Substitutions in a nanobody designed against a YopX protein domain-containing protein

The target is a YopX protein domain-containing protein, and its sequence, which may cover only one domain, is: MEFKIWDNANKIMYHNAELIDDDKWNFGRLHHNIHCTTCVTVGKVDKNNNNIFTFDMLEIDGLMFYVDEIIDGVANIRGLNANIVESLANFDSKDIKIIGSYLELE

The starting nanobody, numbered straight along the chain rather than by an antibody scheme, is: QVQLQESGGGLVQAGGSLRLSCAASERDDLILAMGWFRQGPGKEREFAAAINRIKPSTYYADSVKGRFTISRDNDKNTVYLQMNSLKPDDTAVYYCAAGAVLRLRDLSNEDRVDYWGQGTQVTVSS

The predicted pose of the binder on its target:
């Protein structure tokens, strides 16, 4: 399973966090760090065939969402500028564009 | 297509204050940051300030930090630049800028700006 880990203290997104293994960091140290948030794949790709992760920001039909949570194996998305909650399952991958991560939004 | 319209420019004495406004013609969900650049006589355009439209984040150039305050009214699709303790060196055309950047500091790079206003002149007399 592919992971990203956001380190809010240092403002670093660790990609492929499951593969990190050096003198300072490994997956376990990052995942359990109190300043870090682990992002997991939701089992769906965007229009560019990139995996969608929790907390990803998505453009769909000119509107911005972010992946809020996974409930019963289904990712929910929340509107960035509107109080809307939708199931990501309601949208086709060809209509979804990953913009970045909500965690990186400053 | 979003259009940015600045207002509030004018002539002010040194030490005075001025408030600029920038209204966007329509709501664009993809615009996550808005801000201001300025271009003084004979100078290159430089970043002044930026604000995040979603989170309560602001970012300022060192030359204006503490004197300028950027704020927003999302219901009106408008950002404001309150300029206090104005100096003759603040004389410039002030441009509103907007972009889809996630990190506010990235708006300070002109290549990351998606929409520009036409500019409003601010002149600070001694």

All the structures and binding outcomes here come from computation, not measurement.

Round 1 tries N109D in the nanobody's CDR3, and the substitution is predicted to be harmless, with no real gain or loss. Neither the asparagine nor the aspartate makes lasting contact with the target, which may be why the added negative charge matters so little. The starting design remains the incumbent, the best design so far and the one on which the next round builds.

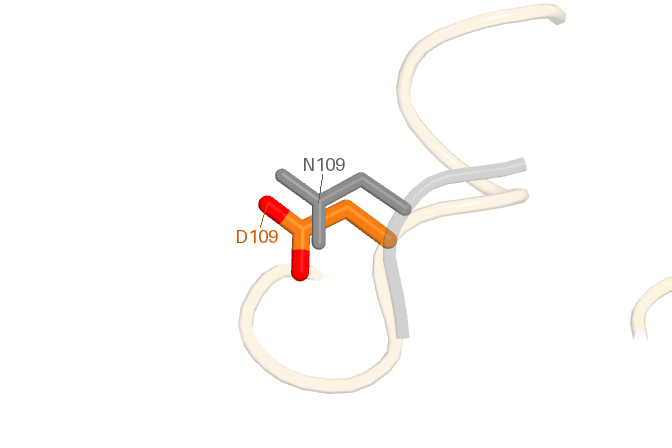
N109D, with no target residue near enough to draw; close-ups show the old side chain in gray, the new one in orange and target residues in blue. The close-ups each come from a single predicted structure, whose polar contacts are dashed; the text counts only contacts that most of the models share.

Round 2 combines I54T+K55I+R105N, and the predicted effect is negative. In the incumbent's CDR2, I54 rests against the target's L80 and L105, while K55 lies along the target's Y102 and L105 and hydrogen-bonds to their backbone. R105, in CDR3, has no regular partner. The variant cannot be placed on the target with confidence, so any explanation must come from the old contacts. Threonine offers less hydrophobic surface, and isoleucine has no side-chain hydrogen-bond donor. Either loss could matter, and the set is dropped.

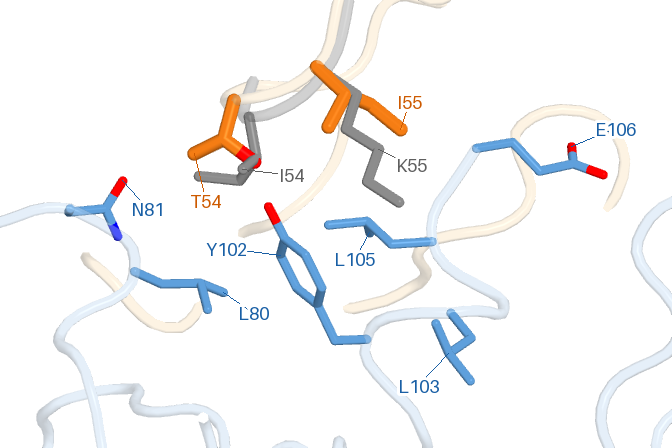
K55I and I54T, with the variant overlaid on the earlier design's pose, near target residues L80, Y102, L105 and E106.

In round 3, P56E+A100Q+N109D is predicted to be helpful. Position 100 in CDR3 makes no sustained contact as alanine, but the longer glutamine reaches the target's I99. Positions 56, in CDR2, and 109 stay out of contact, and the nanobody's D29 stops packing against the target's M64. The new contact is a plausible source of the gain, and N109D did little alone, but an indirect effect of removing the proline cannot be excluded. All three substitutions enter the new incumbent.

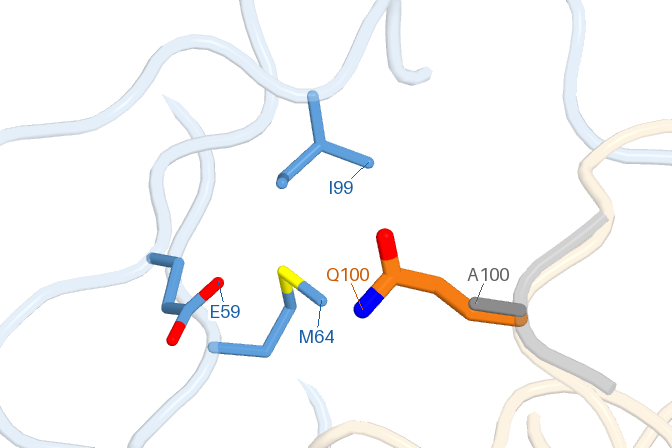
A100Q beside the target's E59, M64 and I99.

Round 4 makes K55V alone, which is predicted to be very harmful. The incumbent's lysine runs along the target's Y102, L105 and E106 and hydrogen-bonds to the backbone of L105. With valine, no reliable binding pose emerges. A short, branched hydrocarbon has neither lysine's reach nor its charged, hydrogen-bonding tip, and this site probably depends on one or both. K55 stays.

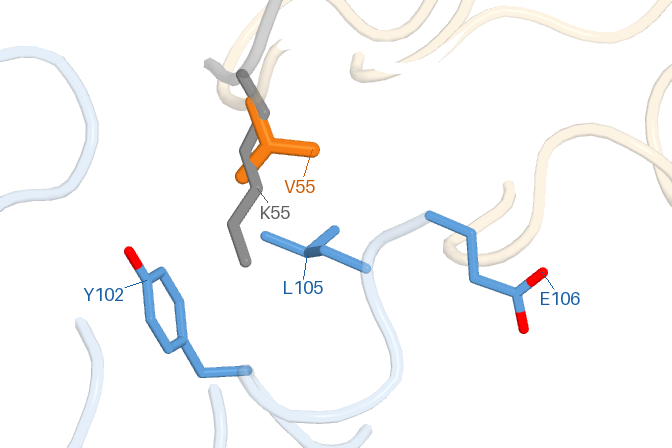
K55V with target residues Y102, L105 and E106.

The predicted effect of D29A+L30D+L104F, in round 5, is strongly negative, and the variant's position on the target becomes uncertain. In CDR1, D29 sits against the target's L63 and N81 and forms hydrogen bonds with N81 and the backbone of M64. Alanine cannot make those side-chain bonds. L30 leans on the target's E59, so an aspartate there could bring like charges together. L104, in CDR3, bonds to the target's E106 through its backbone, which phenylalanine could in principle still do. The blame cannot be apportioned, and none of the three is kept.

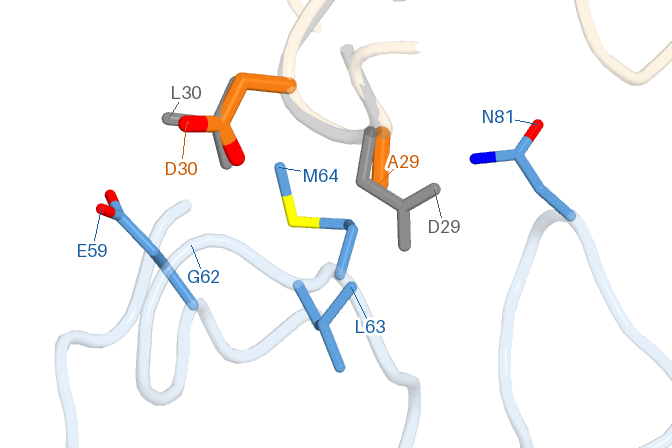
D29A and L30D, with the variant laid onto the earlier design's pose, among the target's E59, L63, M64 and N81.

Round 6 brings R27Y+N52D+S57H, a combination predicted to do considerable harm. R27 in CDR1 only grazes the target's N81, but both CDR2 residues meet the target's E106: N52 packs against it and S57 hydrogen-bonds to its backbone. The variant yields no trustworthy pose. E106 ends the target sequence as modelled, so it can carry a terminal carboxylate as well as its acidic side chain. Aspartate may be repelled there, and histidine may be too bulky for the serine's place. The incumbent stands.

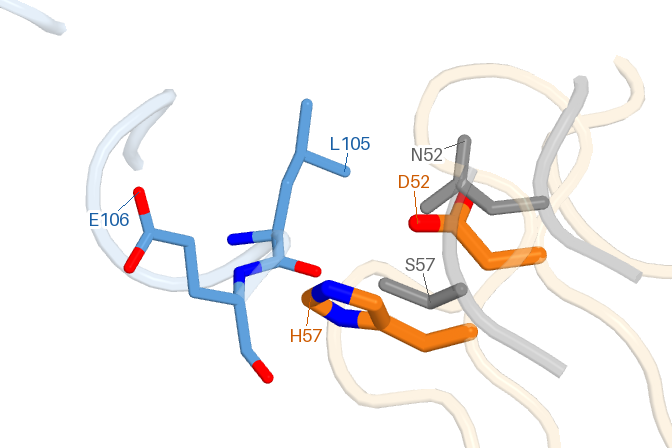
S57H and N52D next to the target's L105 and E106.

D29T, tested alone in round 7, is predicted to be severely harmful. The aspartate's bonds to the target's N81 and M64 backbone, along with its packing against L63, give way to a complex that cannot be modelled confidently. Threonine can hydrogen-bond, but it is neutral and branches close to the backbone. Polarity alone thus seems insufficient, and the shape or charge of the carboxylate probably matters. D29 is retained.

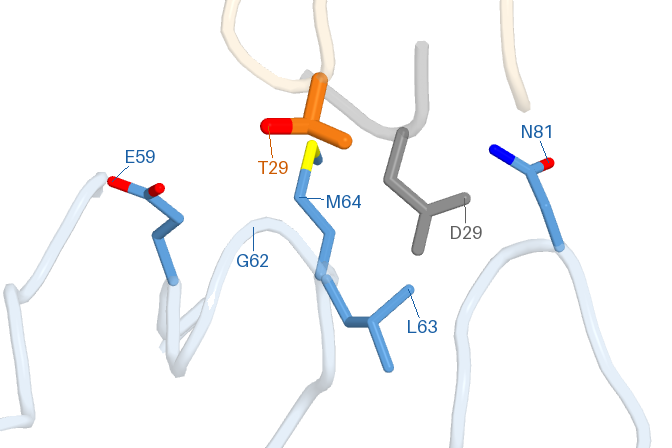
D29T among target residues L63, M64 and N81.

For round 8, L32I+R53E+R105W, the predicted effect is also strongly negative. The original contacts are all faint: L32 in CDR1 brushes the target's M57, M64, L80 and L105, R53 in CDR2 brushes N81, and the nanobody's R105 brushes E106. The variant has no convincing pose, and such light contacts do not explain so large a loss. Removing two positive charges near acidic target residues is one possibility, and altered loop shape is another. The set is discarded.

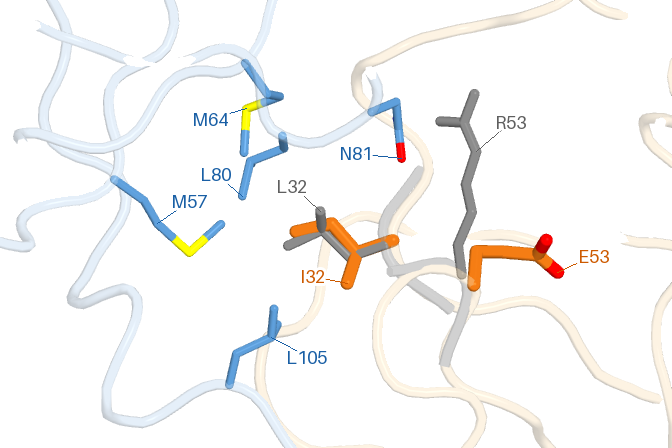
L32I and R53E with the target's M57, M64, L80, N81 and L105.

Round 9 tests I54Y, and it is predicted to be harmful. Isoleucine touches both L80 and L105 of the target, whereas tyrosine keeps L80, gives up L105 and meets N81 instead. The large, flat ring apparently fits between the leucines less well than a compact aliphatic side chain does. I54 stays.

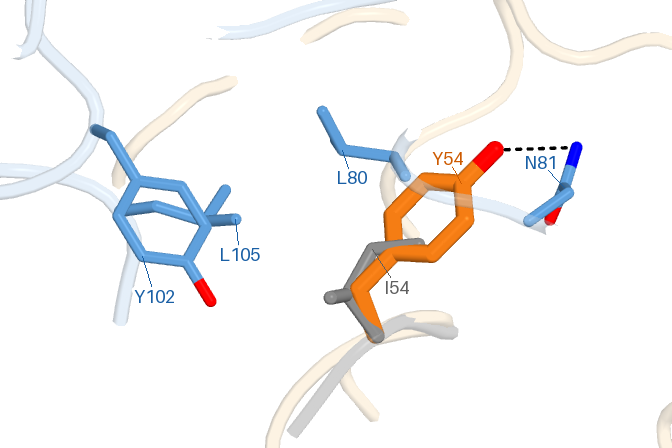
I54Y near target residues L80, N81, Y102 and L105.

In round 10, L102R has a large negative predicted effect. This CDR3 leucine packs against the target's M57 while its backbone pairs with that of the target's E106. With arginine, the prediction no longer settles on a dependable pose. A long, charged side chain is likely a poor match for a spot beside methionine, and displacing it could also break the backbone pairing. The leucine is kept.

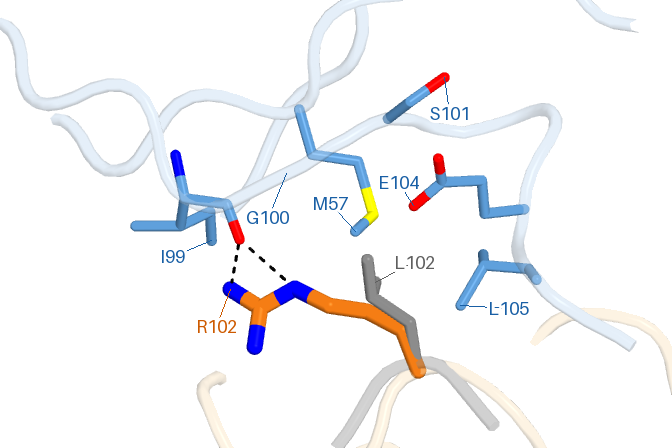
L102R with the target's M57, I99, G100 and L105.

Round 11 returns to CDR2 with I54S, which is predicted to be highly harmful and leaves the binding pose unresolved. Serine is too small and polar to replace isoleucine's packing against the target's L80 and L105. Read alongside the tyrosine result and the threonine in round 2, this suggests that the position needs a hydrophobic side chain of suitable size and shape. The incumbent is unchanged.

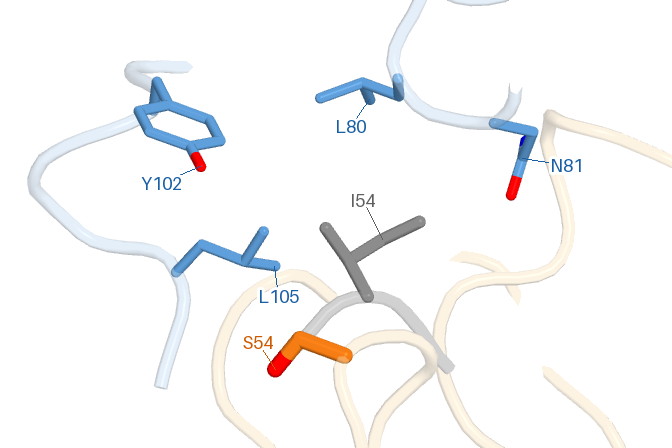
I54S, with the variant overlaid on the earlier design's pose, beside the target's L80, N81, Y102 and L105.

Round 12 changes three CDR2 residues, N52S+R53T+K55R, and is predicted to be very helpful. Where asparagine only packed against the target's E106, S52 hydrogen-bonds to its backbone. T53 gives up the arginine's glancing contact with N81. R55 keeps lysine's positive charge and its contact with E106, though not those with the target's Y102 and L105. Elsewhere, the nanobody's D29 regains the target's M64, L30 picks up L63, and L102 picks up G100. Gains in the other two loops suggest that the whole nanobody seats better, but no single substitution can be credited. This variant becomes the incumbent.

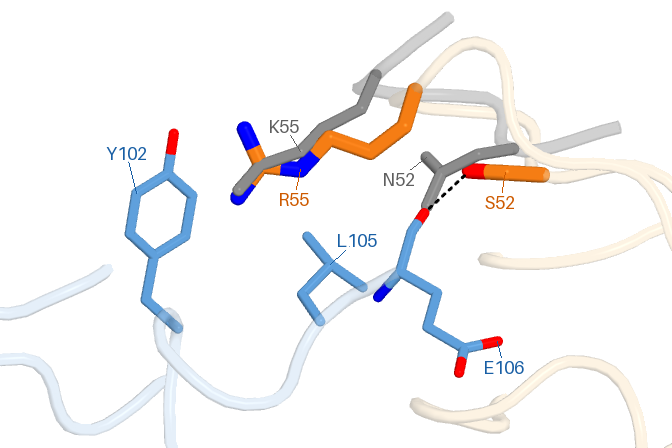
K55R and N52S with target residues Y102, L105 and E106.

L32M+R55W+R103Q follows in round 13, with a sharply negative predicted effect and no credible pose. In the incumbent, L32 now packs against the target's M57 and M64, R55 against E106, and R103 in CDR3 touches E106 while bonding to the backbone of the target's K11. Methionine preserves the hydrophobic character of position 32, but the other substitutions strip two positive charges from around an acidic residue. That is a likely cause, although it is not tested separately. None is carried forward.

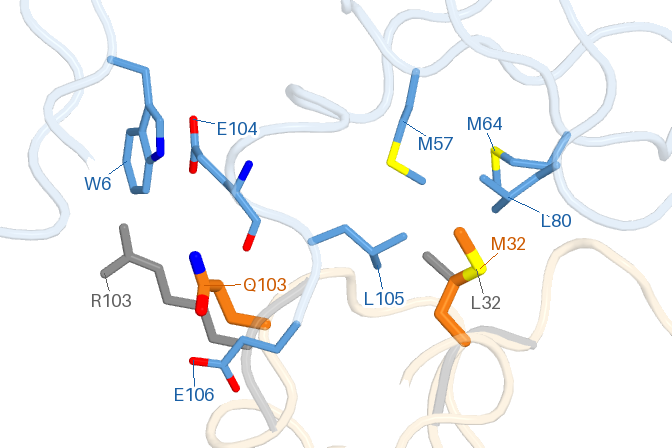
R103Q and L32M, with the variant laid onto the earlier design's pose, near the target's W6, M57, M64, E104 and E106.

Round 14 makes D28S+E56D+S108P, one substitution in each CDR, and is predicted to be very harmful. None of these positions holds a contact with the target before or after. Elsewhere, the nanobody's R105 gains a salt bridge to the target's E106, but L30 loses L63, L32 loses M64 and S57 loses E106. The damage appears to be indirect, perhaps through loop shape, and a new salt bridge does not make up for it. The incumbent holds.

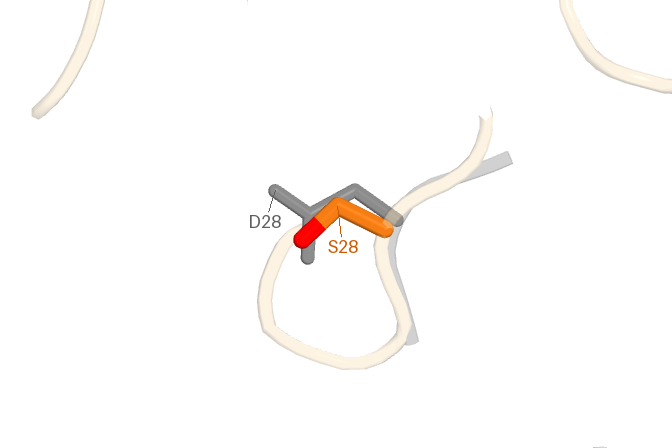
D28S, with no target residue close enough to be drawn.

In round 15 the substitution is S52G, and its predicted effect is positive. Glycine gives up serine's hydrogen bond to the backbone of the target's E106 and scarcely touches that residue, while the nanobody's R55 gains packing against the target's Y102. Extra room or backbone flexibility may let CDR2 settle more favorably. It also suggests that the serine's bond was not essential to the gain in round 12. G52 joins the incumbent.

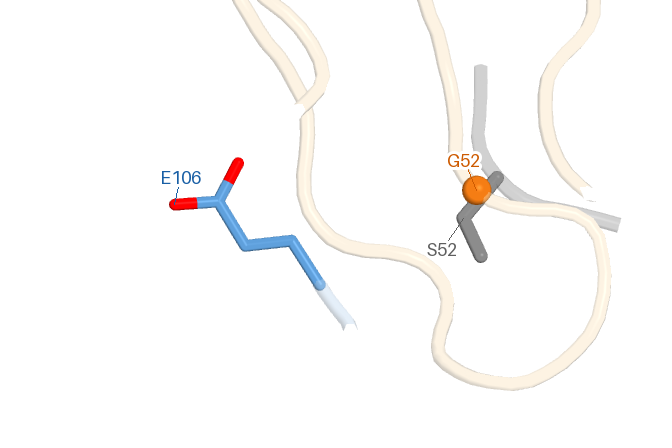
S52G beside the target's E106.

Round 16 tries L102P, which is predicted to be strongly harmful. Locally little changes: proline, like leucine, contacts the target's M57, G100 and L105 and keeps the backbone bond with E106. The nanobody's S57 and L104 even add contacts with E106. However, D29 loses its packing against the target's L63 and its bond to the M64 backbone, and R55 loses the target's Y102. Proline's rigid ring may shift the nanobody enough to loosen these more distant anchors. L102 stays.

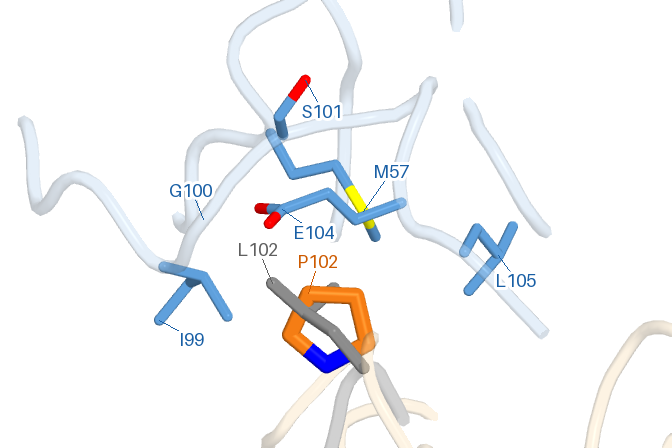
L102P with target residues M57, I99, G100 and L105.

The predicted effect of round 17, D29Y+L30P+S57G, is heavily negative, with no pose that can be trusted. Tyrosine replaces the carboxylate that bonds to the target's M64 backbone and N81. Proline constrains CDR1 where L30 rested on the target's E59 and G62, and glycine removes the serine side chain that lay against E106. Losing D29 could be enough, judging by round 7, but the other two may contribute. The variant is set aside.

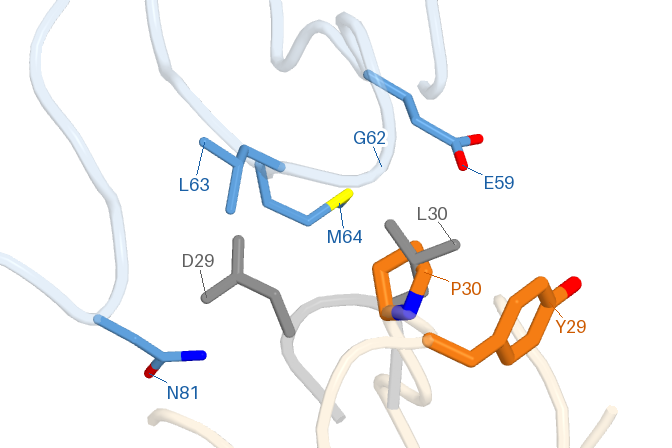
L30P and D29Y among the target's E59, G62, L63, M64 and N81.

The best design overall is the incumbent from round 15, which differs from the start by N52G+R53T+K55R+P56E+A100Q+N109D. It is predicted to bind far better than the starting nanobody, although its modelled interface is only moderately certain. Its sequence is: QVQLQESGGGLVQAGGSLRLSCAASERDDLILAMGWFRQGPGKEREFAAAIGTIRESTYYADSVKGRFTISRDNDKNTVYLQMNSLKPDDTAVYYCAAGQVLRLRDLSDEDRVDYWGQGTQVTVSS

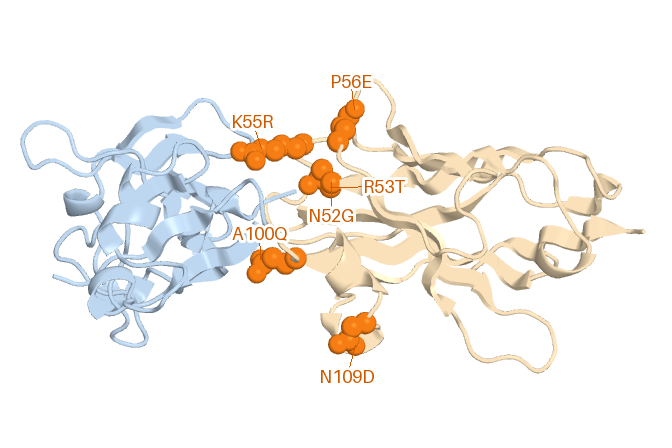
The whole final complex, with the target in pale blue, the nanobody in pale orange and side chains that differ from the start as orange spheres.

Against this target, the predictions favor a binder that holds both the end of the chain, from Y102 to E106, and the surface around M64, L80 and N81. In CDR1 they favor aspartate at 29, bonding to the target's N81 and M64 backbone, flanked by the leucines at 30 and 32, though those were never changed alone. In CDR2 they favor glycine at 52, isoleucine at 54 against the target's L80 and L105, and a long, positive hydrogen-bond donor at 55. In the final model, R55 bonds to the target's Y102 and L105 backbone, and the small S57 lies against E106.

In CDR3, the favored arrangement has Q100 reaching the target's M64 and I99, L102 covering M57, G100 and L105, and the backbones of L102 and L104 bonding to E106. The nanobody's R103 lies against the target's W6 and E106 and forms a salt bridge with E104. The predictions argue against replacing D29, putting serine or tyrosine at 54, putting a short hydrophobic residue at 55, or putting arginine or proline at 102. Less certainly, since the evidence comes from combined substitutions, they disfavor adding acid or removing positive charge beside the target's E59 and E106, and they warn that even loop positions with no target contact are not always free to change.